# Editing an antibody against a Lokiarchaeota longin domain

The surface covered by the antibody was largely helical, with lysine and arginine side chains set beside exposed isoleucines and aromatic rings. It belonged to a FUZ/MON1/HPS1 first Longin domain-containing protein from a Candidatus Lokiarchaeota archaeon. All structures and binding outcomes described here were computed, not measured.

Target sequence: MPVLEDLWVFTDHGTPVIDFSKKGSVDKSLLGCAISAIELFSQKVSGKKIKAFNVGNNKFSCIPCLDEKIILVIKSSSDTNDKTVRKIGKIISKIFEKMFTIGDIEKWNGDLSFFDEFKSKLDLYFRMGDL

Starting antibody Fv: VH: QVQLQQPGAELVQPGTSVRLSCKASGYISIISAIHWVKQRPGQGLEWIGEIYLIFGFTNYNEKFKTKATLTVDKSSSTAYMQLSSLTSEDSAVYYCTREDPKITPFLYWGQGTLVTVSA VL: DIQMTQSPASLSASVGETVTITCRASGNVGNEVAWYQQKQGKSPQLLVYNANKLADGVPSRFSGSESGTQYSLKINSLQPEDFGSYYCQHLDADQDTFGSGTKLELK

Backbone model:
């Protein structure tokens, strides 16, 4: 049963590394910039990183990965149970952490094919119920 | 139909280990997890930890990290909890339970396994 | 760590009475609270989720509510089958925490 509408994976600088979004969805570069700006603002105002935000009926949940070197962003409807979204995000984060280390990210040269195996695993696991 | 099958009882000796099983039936997804809950006679419920059925990821209550080890056999949809270095304080009923993915609380419970650690 | 302080530990009541059991969370848990009933010798059964929503098949005489960090389970017009133990629970993606329980006994 699909809870997750779209998924993006960004570096801590807002660089998109994975885009599992529907055609016509939010532009990944714009989203990366928006996330970076919102996190800087939240840090300055509250001293804490933002965990989620709503835009209309859409909820964007931010899940840190690899000591916050990676940020997962999940788009879901605002009606979706928050614990379920967080569980999905944690599973995705754990899969990523099994495949990559902080060192791998730090030496990454920007070649997106580096993430192809991870992308294939996610496509297999999250598209299997999308009939 | 989601069901969780546990053996009814285990009689064990102090200082040994025991492995409890929980066989899950029904639909299983990548977010499906089995939780374990301890209840000593006349006492309340204590959450021990959880294990995800497909990927085997675990989360533990810190109190139980050295006592319990959770594993899973994905092919049989069976979760296991090993309790080590048994003492009389480990004598309890151990439930496995499963969240409903839609509402998220523990909707599905096994019948519980009574572990008795004989003196 | 969030702790759930449940009270009272025990409660005596007669059939037909209305009772309230409370849990207080040590921090902000929002609506991530559930309530369970456990009859002697049986597994726990879900009553309430999301603080105030009844699980399927639970009689409408049960209700849950929240005020700040305090959560309540109310049972209107007790029936003979309502006697047993009750537990609150905070549900978190990382950790779950049960209250200490309330035994509801026939007076």
């Amino acid at each position: 049963m699909p809870v997750l509408e779209d998924l993006w994976v960004f570096t801590d600088h807002g660089t998109p590394v994975i885009d599992f979004s529907k055609k016509g969805s939010v532009d990944k570069s714009l989203l990366g910039c928006a996330i970076s700006a919102i996190e800087l603002f939240s840090q300055k105002v509250s001293g804490k990183k933002i965990k989620a935000f709503n835009v209309g009926n859409n909820k964007f949940s931010c899940i840190p990965c690899l000591d916050e070197k990676i940020i997962l962003v999940i788009k879901s409807s605002s009606d979706t149970n928050d614990k379920t979204v967080r569980k999905i995000g944690k599973i995705i984060s754990k899969i990523f952490e099994k495949m990559f280390t902080i060192g791998d990210i730090e030496k990454w040269n920007g070649d997106l094919s580096f993430f192809d195996e991870f992308k294939s695993k996610l496509d297999l696991y999250f598209r299997m119920g999308d009939l | 139909q989601v069901q969780l099958q546990q053996p009814g009882a285990e009689l064990v000796q102090p200082g040994t280990s025991v492995r409890l099983s929980c066989k899950a039936s029904g639909y299983i997804s990548i977010i499906s997890a089995i939780h374990w809950v301890k209840q000593r006679p006349g006492q309340g419920l204590e959450w021990i930890g959880e294990i995800y059925l497909i990927f085997g990821f675990t989360n533990y209550n810190e109190k139980f990290k050295t006592k319990a080890t959770l594993t899973v056999d994905k092919s049989s949809s069976t979760a296991y909890m090993q309790l080590s270095s048994l003492t009389s304080e480990d004598s309890a009923v151990y439930y496995c339970t499963r969240e409903d993915p839609k509402i998220t609380p523990f909707l599905y419970w096994g019948q519980g396994t009574l572990v008795t650690v004989s003196a | 760590d969030i702790q759930m302080t449940q009270s009272p530990a025990s409660l005596s009541a007669s059939v037909g009475e209305t009772v309230t059991i409370t849990c207080r969370a040590s921090g902000n848990v929002g609506n991530e609270v559930a309530w369970y009933q456990q009859k002697q010798g049986k597994s726990p059964q879900l009553l309430v989720y999301n603080a105030n929503k009844l699980a399927d098949g639970v009689p409408s005489r049960f209700s849950g509510s929240e005020s700040g960090t305090q959560y309540s389970l109310k049972i209107n017009s007790l029936q003979p089958e309502d006697f047993g133990s009750y537990y609150c629970q905070h549900l978190d993606a990382d950790q779950d925490t049960f209250g200490s329980g309330t035994k509801l006994e026939l007076k």

Numbering runs sequentially along each chain, and antibody residues are marked heavy or light. Each round edited the incumbent, the best design so far, and was compared with it.

## Round 1: heavy tyrosine 52 to arginine, phenylalanine 57 to alanine and threonine 104 to arginine

The thing to know about these edits is that they greatly weakened the predicted interaction. In CDR-H2, heavy Tyr52 had rested against target Lys87 and Ile91, and heavy Phe57 against Lys94 and Lys98; heavy Thr104 in CDR-H3 had met target Lys83. The variant could not be placed reliably, perhaps because arginines now faced a positive surface.

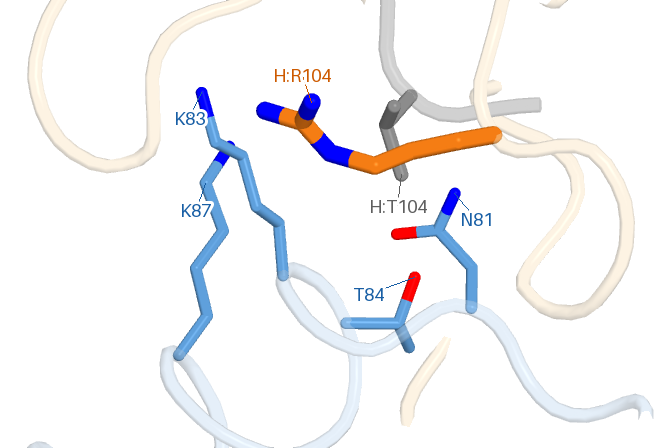
Heavy threonine 104 to arginine, with the old side chain gray, the new one orange and target Asn81, Lys83, Thr84 and Lys87 blue. In every panel, a dashed line is a polar contact in that particular model; the text goes by what most predictions agree on, which may be fewer bonds.

## Round 2: heavy glutamate 50 to tyrosine, threonine 58 to glutamate and glutamate 99 to tryptophan

Against the target, this variant was predicted to perform far worse than the incumbent. Heavy Glu99 in CDR-H3 had formed salt bridges with target Lys83 and Lys87, while heavy Glu50 grazed Lys87 and heavy Thr58 made no lasting contact. No dependable pose emerged, plausibly because neutral rings could not balance the lysines' charge.

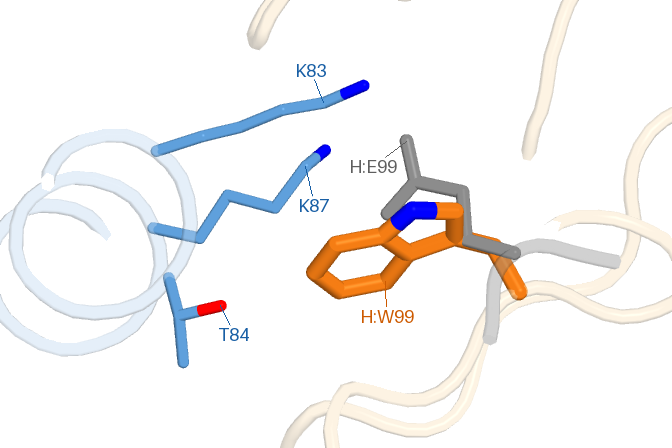
Heavy glutamate 99 to tryptophan, with target Lys83, Thr84 and Lys87.

## Round 3: heavy isoleucine 30 to threonine and isoleucine 103 to leucine

Predicted affinity following these edits turned out lower. Heavy Ile30 in CDR-H1 had packed against target Phe126, whereas the smaller, polar threonine only brushed Ile91 and Asp130, which may explain the decline. Heavy position 103 stayed marginal, and target Lys83 lost its contacts with heavy Thr104 and light Asp96.

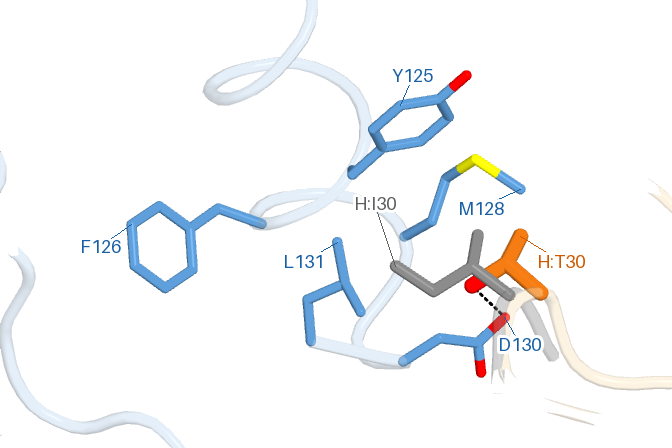
Heavy isoleucine 30 to threonine, with target Tyr125, Phe126 and Asp130.

## Round 4: heavy isoleucine 31 to leucine and proline 101 to aspartate

In this model, the pair left the binder about as good at binding as before. Heavy Ile31 had lain against target Ile88 and Ile91; leucine met Met1, Lys87 and Ile88, with a backbone hydrogen bond to Lys87. Heavy Asp101 lost proline's backbone bond to target Thr84, so gains and losses may have cancelled.

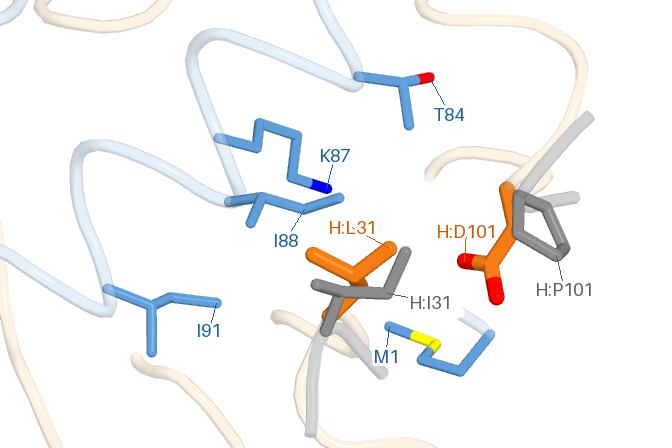
Heavy isoleucine 31 to leucine and proline 101 to aspartate, with target Thr84, Lys87, Ile88 and Ile91.

## Round 5: heavy isoleucine 31 to valine and glutamate 99 to threonine, light aspartate 94 to proline

These edits probably impaired binding severely, according to the prediction. They shortened a hydrophobic contact and removed acids paired with target Lys83, Lys87 and, for light Asp94 in CDR-L3, Lys90. The pose became uncertain, with lost charge pairing a likely cause.

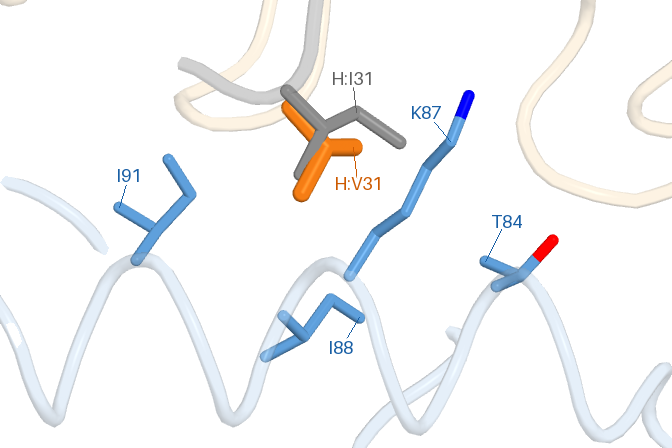
Heavy isoleucine 31 to valine, with target Thr84, Lys87, Ile88 and Ile91.

## Round 6: heavy isoleucine 31 to arginine and phenylalanine 57 to tyrosine, light aspartate 92 to glutamate

The main point about this set is that it sharply weakened the modelled interaction. Light Asp92 had scarcely reached target Lys83, but both heavy positions had supplied nonpolar packing. No trustworthy arrangement was found; a charged arginine beside target Ile88 and Ile91 was one possible reason.

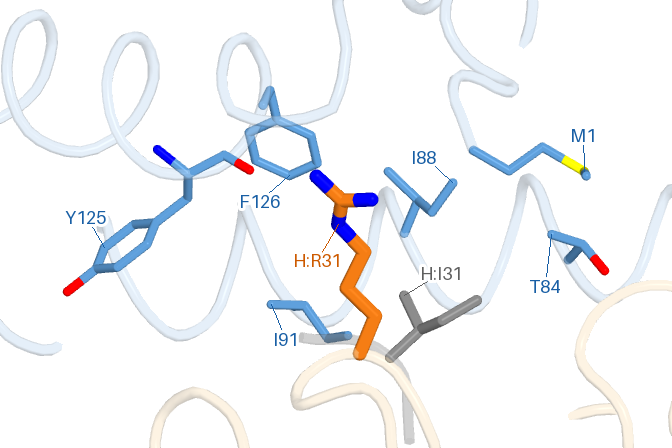
Heavy isoleucine 31 to arginine, laid onto the earlier design's pose, with target Ile88, Ile91, Tyr125 and Phe126.

## Round 7: heavy isoleucine 31 to leucine and lysine 102 to leucine

This variant was predicted to perform on par with the incumbent. Heavy Leu31 preserved the packing on target Ile88 and Ile91, and heavy position 102 remained peripheral. Target Lys87 gained a salt bridge from heavy Glu50 and a hydrogen bond from heavy Tyr52, perhaps offsetting contacts lost at target Lys83.

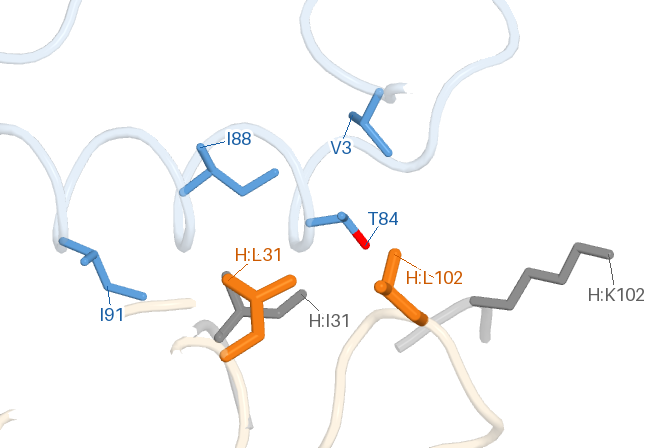
Heavy isoleucine 31 to leucine and lysine 102 to leucine, with target Val3, Thr84, Ile88 and Ile91.

## Round 8: heavy leucine 53 to proline and isoleucine 103 to glycine, light aspartate 96 to glutamate

Computed affinity after these edits was lower. Light Glu96 kept the salt bridge to target Lys83, and neither heavy position made much contact before or after. However, heavy Pro101 lost its bond to target Thr84 and heavy Thr104 left Lys83, suggesting that glycine may have loosened CDR-H3.

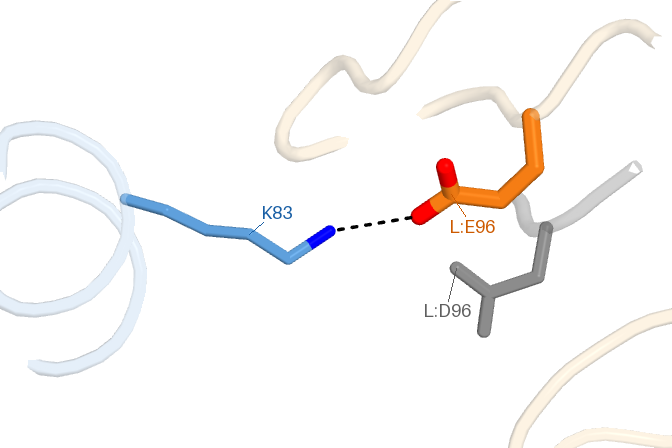
Light aspartate 96 to glutamate, with target Lys83.

## Round 9: heavy isoleucine 54 to tyrosine, light leucine 91 to alanine

In the model, these edits left the binder better at binding the target. Heavy Tyr54 in CDR-H2 reached target Tyr125, where isoleucine had made no stable contact. Light Ala91 in CDR-L3 largely withdrew from target Lys83, which also lost its bridge to light Asp96, while heavy Glu50 and Tyr52 gained polar bonds to target Lys87. Either edit could have been responsible, and both were carried forward.

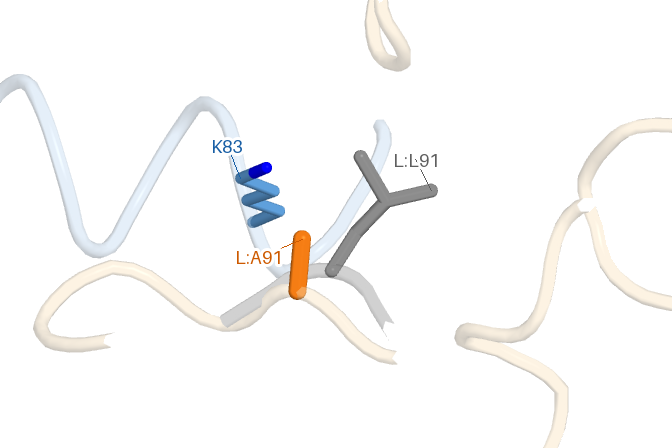
Light leucine 91 to alanine, with target Lys83.

## Round 10: heavy tyrosine 52 to arginine and phenylalanine 57 to tyrosine

This pair was predicted to impair binding. Heavy Arg52 still packed on target Ile91, but replaced a hydrogen bond to Lys87 with a presumably repulsive like charge. Heavy Tyr57 retained target Lys94 while losing Ile95 and Lys98. Heavy Glu99 also lost its bridge to target Lys83, and new CDR-H1 contacts with target Asp130 apparently did not compensate.

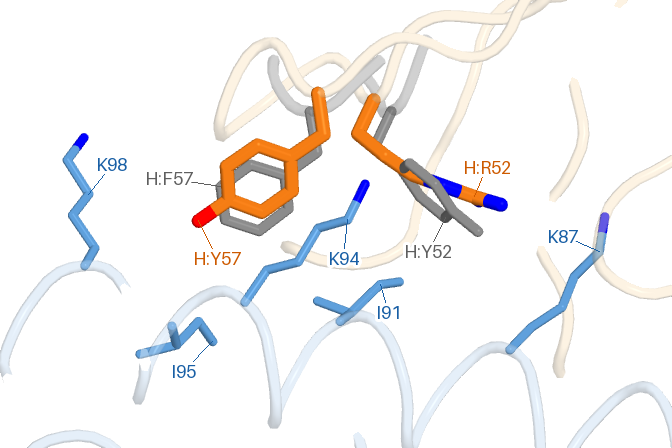
Heavy tyrosine 52 to arginine and phenylalanine 57 to tyrosine, with target Lys87, Ile91, Lys94, Ile95 and Lys98.

## Round 11: heavy isoleucine 31 to methionine, light asparagine 50 to leucine

What matters about these edits is that they strengthened the predicted interaction. Heavy Ile31 had touched target Ile91 and Leu131; methionine lay across Lys87, Ile88 and Ile91, and heavy Phe57 also reached Ile91. A flexible, nonpolar chain may have fitted this helix better, although light position 50 changed too, still only skimming target Asn81. Both edits entered the incumbent.

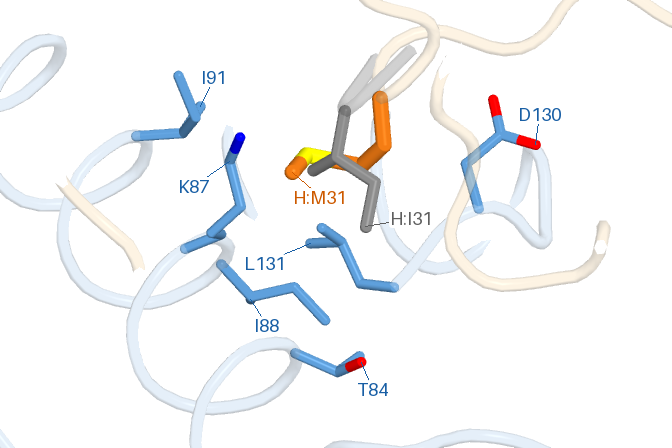
Heavy isoleucine 31 to methionine, with target Lys87, Ile88, Ile91 and Leu131.

## Round 12: heavy glutamate 50 to tryptophan, phenylalanine 55 to leucine and glutamate 99 to tyrosine

Against the target, this variant fared far worse than the incumbent in the prediction. Both glutamates had paired with target Lys87, and heavy Phe55 had covered target Ile91, Ile95 and Tyr125. The complex could not be modelled with confidence, consistent with losing charge pairing and aromatic packing together.

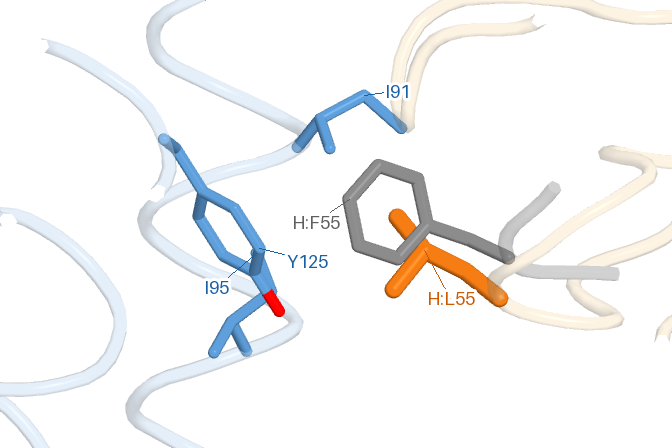
Heavy phenylalanine 55 to leucine, with target Ile91, Ile95 and Tyr125.

## Round 13: heavy isoleucine 30 to phenylalanine and glutamate 99 to methionine

Predicted affinity following this pair turned out much lower. Heavy Met99 still lay against target Lys87 but formed no salt bridges, suggesting that packing could not replace charge. Heavy Phe30 gave up isoleucine's close fit with target Tyr125 and Asp130, including a backbone hydrogen bond to Asp130.

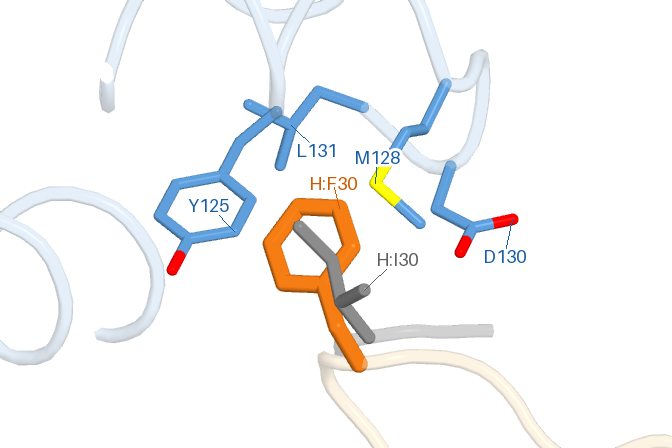
Heavy isoleucine 30 to phenylalanine, with target Tyr125, Met128, Asp130 and Leu131.

## Round 14: heavy phenylalanine 57 to tryptophan, light alanine 93 to glutamate

In this model, the binder appeared no better or worse at binding. Heavy Trp57 kept target Ile91 and Lys94 and exchanged Lys98 for Ile95. Light Glu93 added a salt bridge to target Arg86, where alanine had only packed, but heavy Glu50 lost its bridge to target Lys87, possibly cancelling the benefit. The incumbent was retained.

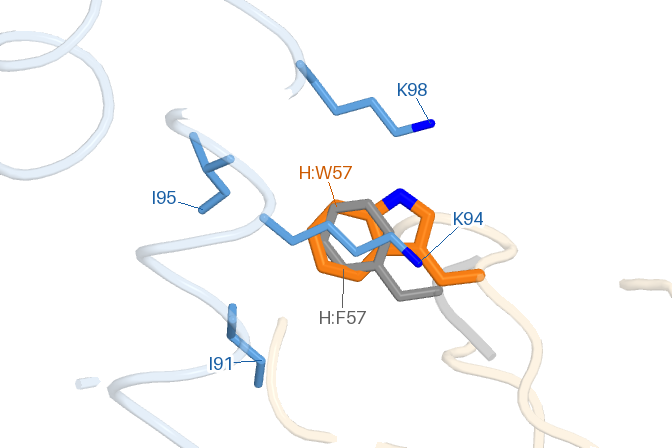
Heavy phenylalanine 57 to tryptophan, with target Ile91, Lys94, Ile95 and Lys98.

## Round 15: heavy isoleucine 30 to lysine and tyrosine 52 to asparagine, light aspartate 92 to glutamate

These edits probably impaired binding, as modelled. Heavy Lys30 kept its packing and traded the backbone bond to target Asp130 for a salt bridge. Heavy Asn52 retained target Ile91 but, perhaps being too short, lost the hydrogen bond to Lys87. Light position 92 stayed at the margin.

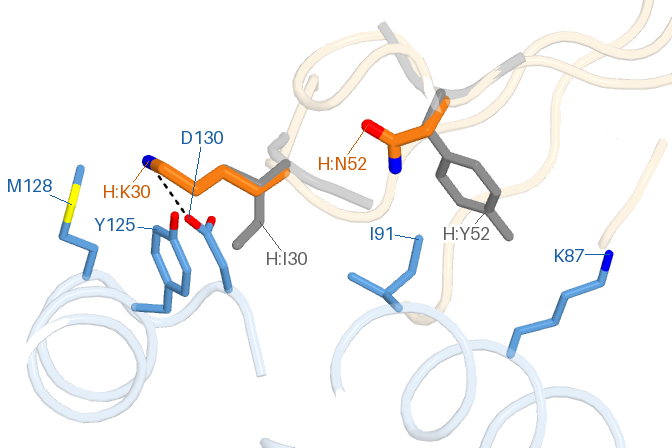
Heavy isoleucine 30 to lysine and tyrosine 52 to asparagine, with target Lys87, Ile91, Tyr125 and Asp130.

## Round 16: heavy tyrosine 54 to histidine and threonine 58 to serine, light asparagine 31 to aspartate

The thing to note about this set is that it strengthened the predicted interaction, and it was kept. The contacts did little to explain why. Heavy His54 only grazed target Tyr125, so tyrosine's packing there seemed dispensable. Heavy Ser58 and light Asp31 lost faint contacts with target Lys94 and Asn81 respectively, while light Leu50 settled against Asn81. Added negative charge may have suited the basic surface.

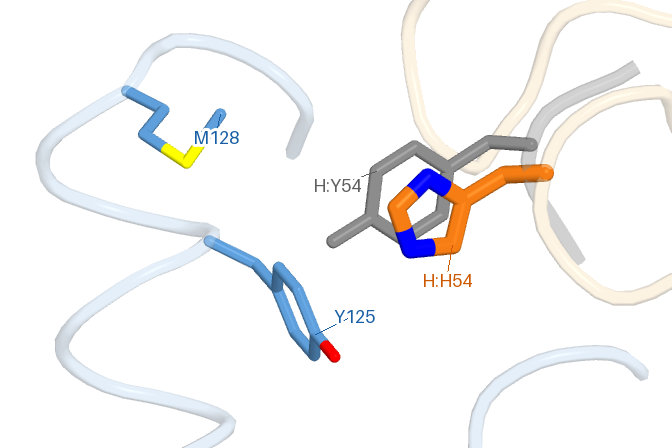
Heavy tyrosine 54 to histidine, with target Tyr125 and Met128.

## The resulting design

The round 16 design was the best overall, with a confidently modelled interface and far better predicted binding than the start. It carried heavy Met31, His54 and Ser58 and light Asp31, Leu50 and Ala91.

Final sequence: VH: QVQLQQPGAELVQPGTSVRLSCKASGYISIMSAIHWVKQRPGQGLEWIGEIYLHFGFSNYNEKFKTKATLTVDKSSSTAYMQLSSLTSEDSAVYYCTREDPKITPFLYWGQGTLVTVSA VL: DIQMTQSPASLSASVGETVTITCRASGNVGDEVAWYQQKQGKSPQLLVYLANKLADGVPSRFSGSESGTQYSLKINSLQPEDFGSYYCQHADADQDTFGSGTKLELK

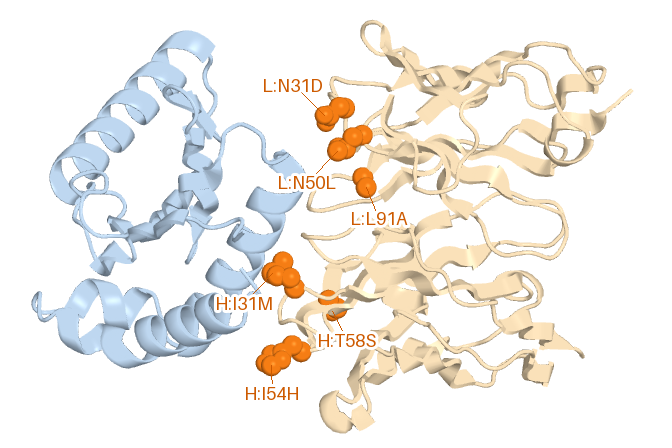
The final complex, with the target pale blue, the binder pale orange and side chains differing from the start as orange spheres.

## What the target wants from a binder

The predictions favored acids facing the target's lysines: heavy Glu99 for Lys83 and Lys87, heavy Glu50 for Lys87, and light Asp94 for Lys90. Every variant lacking heavy Glu99 fared far worse, though each also carried other edits. The bridge from light Asp96 appeared expendable.

Over target Ile88, Ile91, Ile95 and Tyr125, they favored nonpolar and aromatic side chains: methionine at heavy 31, where isoleucine and leucine were tolerated, tyrosine at heavy 52, and phenylalanine at heavy 55 and 57, with tryptophan tolerated at 57. Beside target Tyr125 and Asp130, no variant replacing heavy Ile30 matched its incumbent.

Since edits always came in groups, these preferences remain inferences. The predictions argued chiefly against placing arginine near the lysine-rich helix and against trading its paired acids for neutral side chains.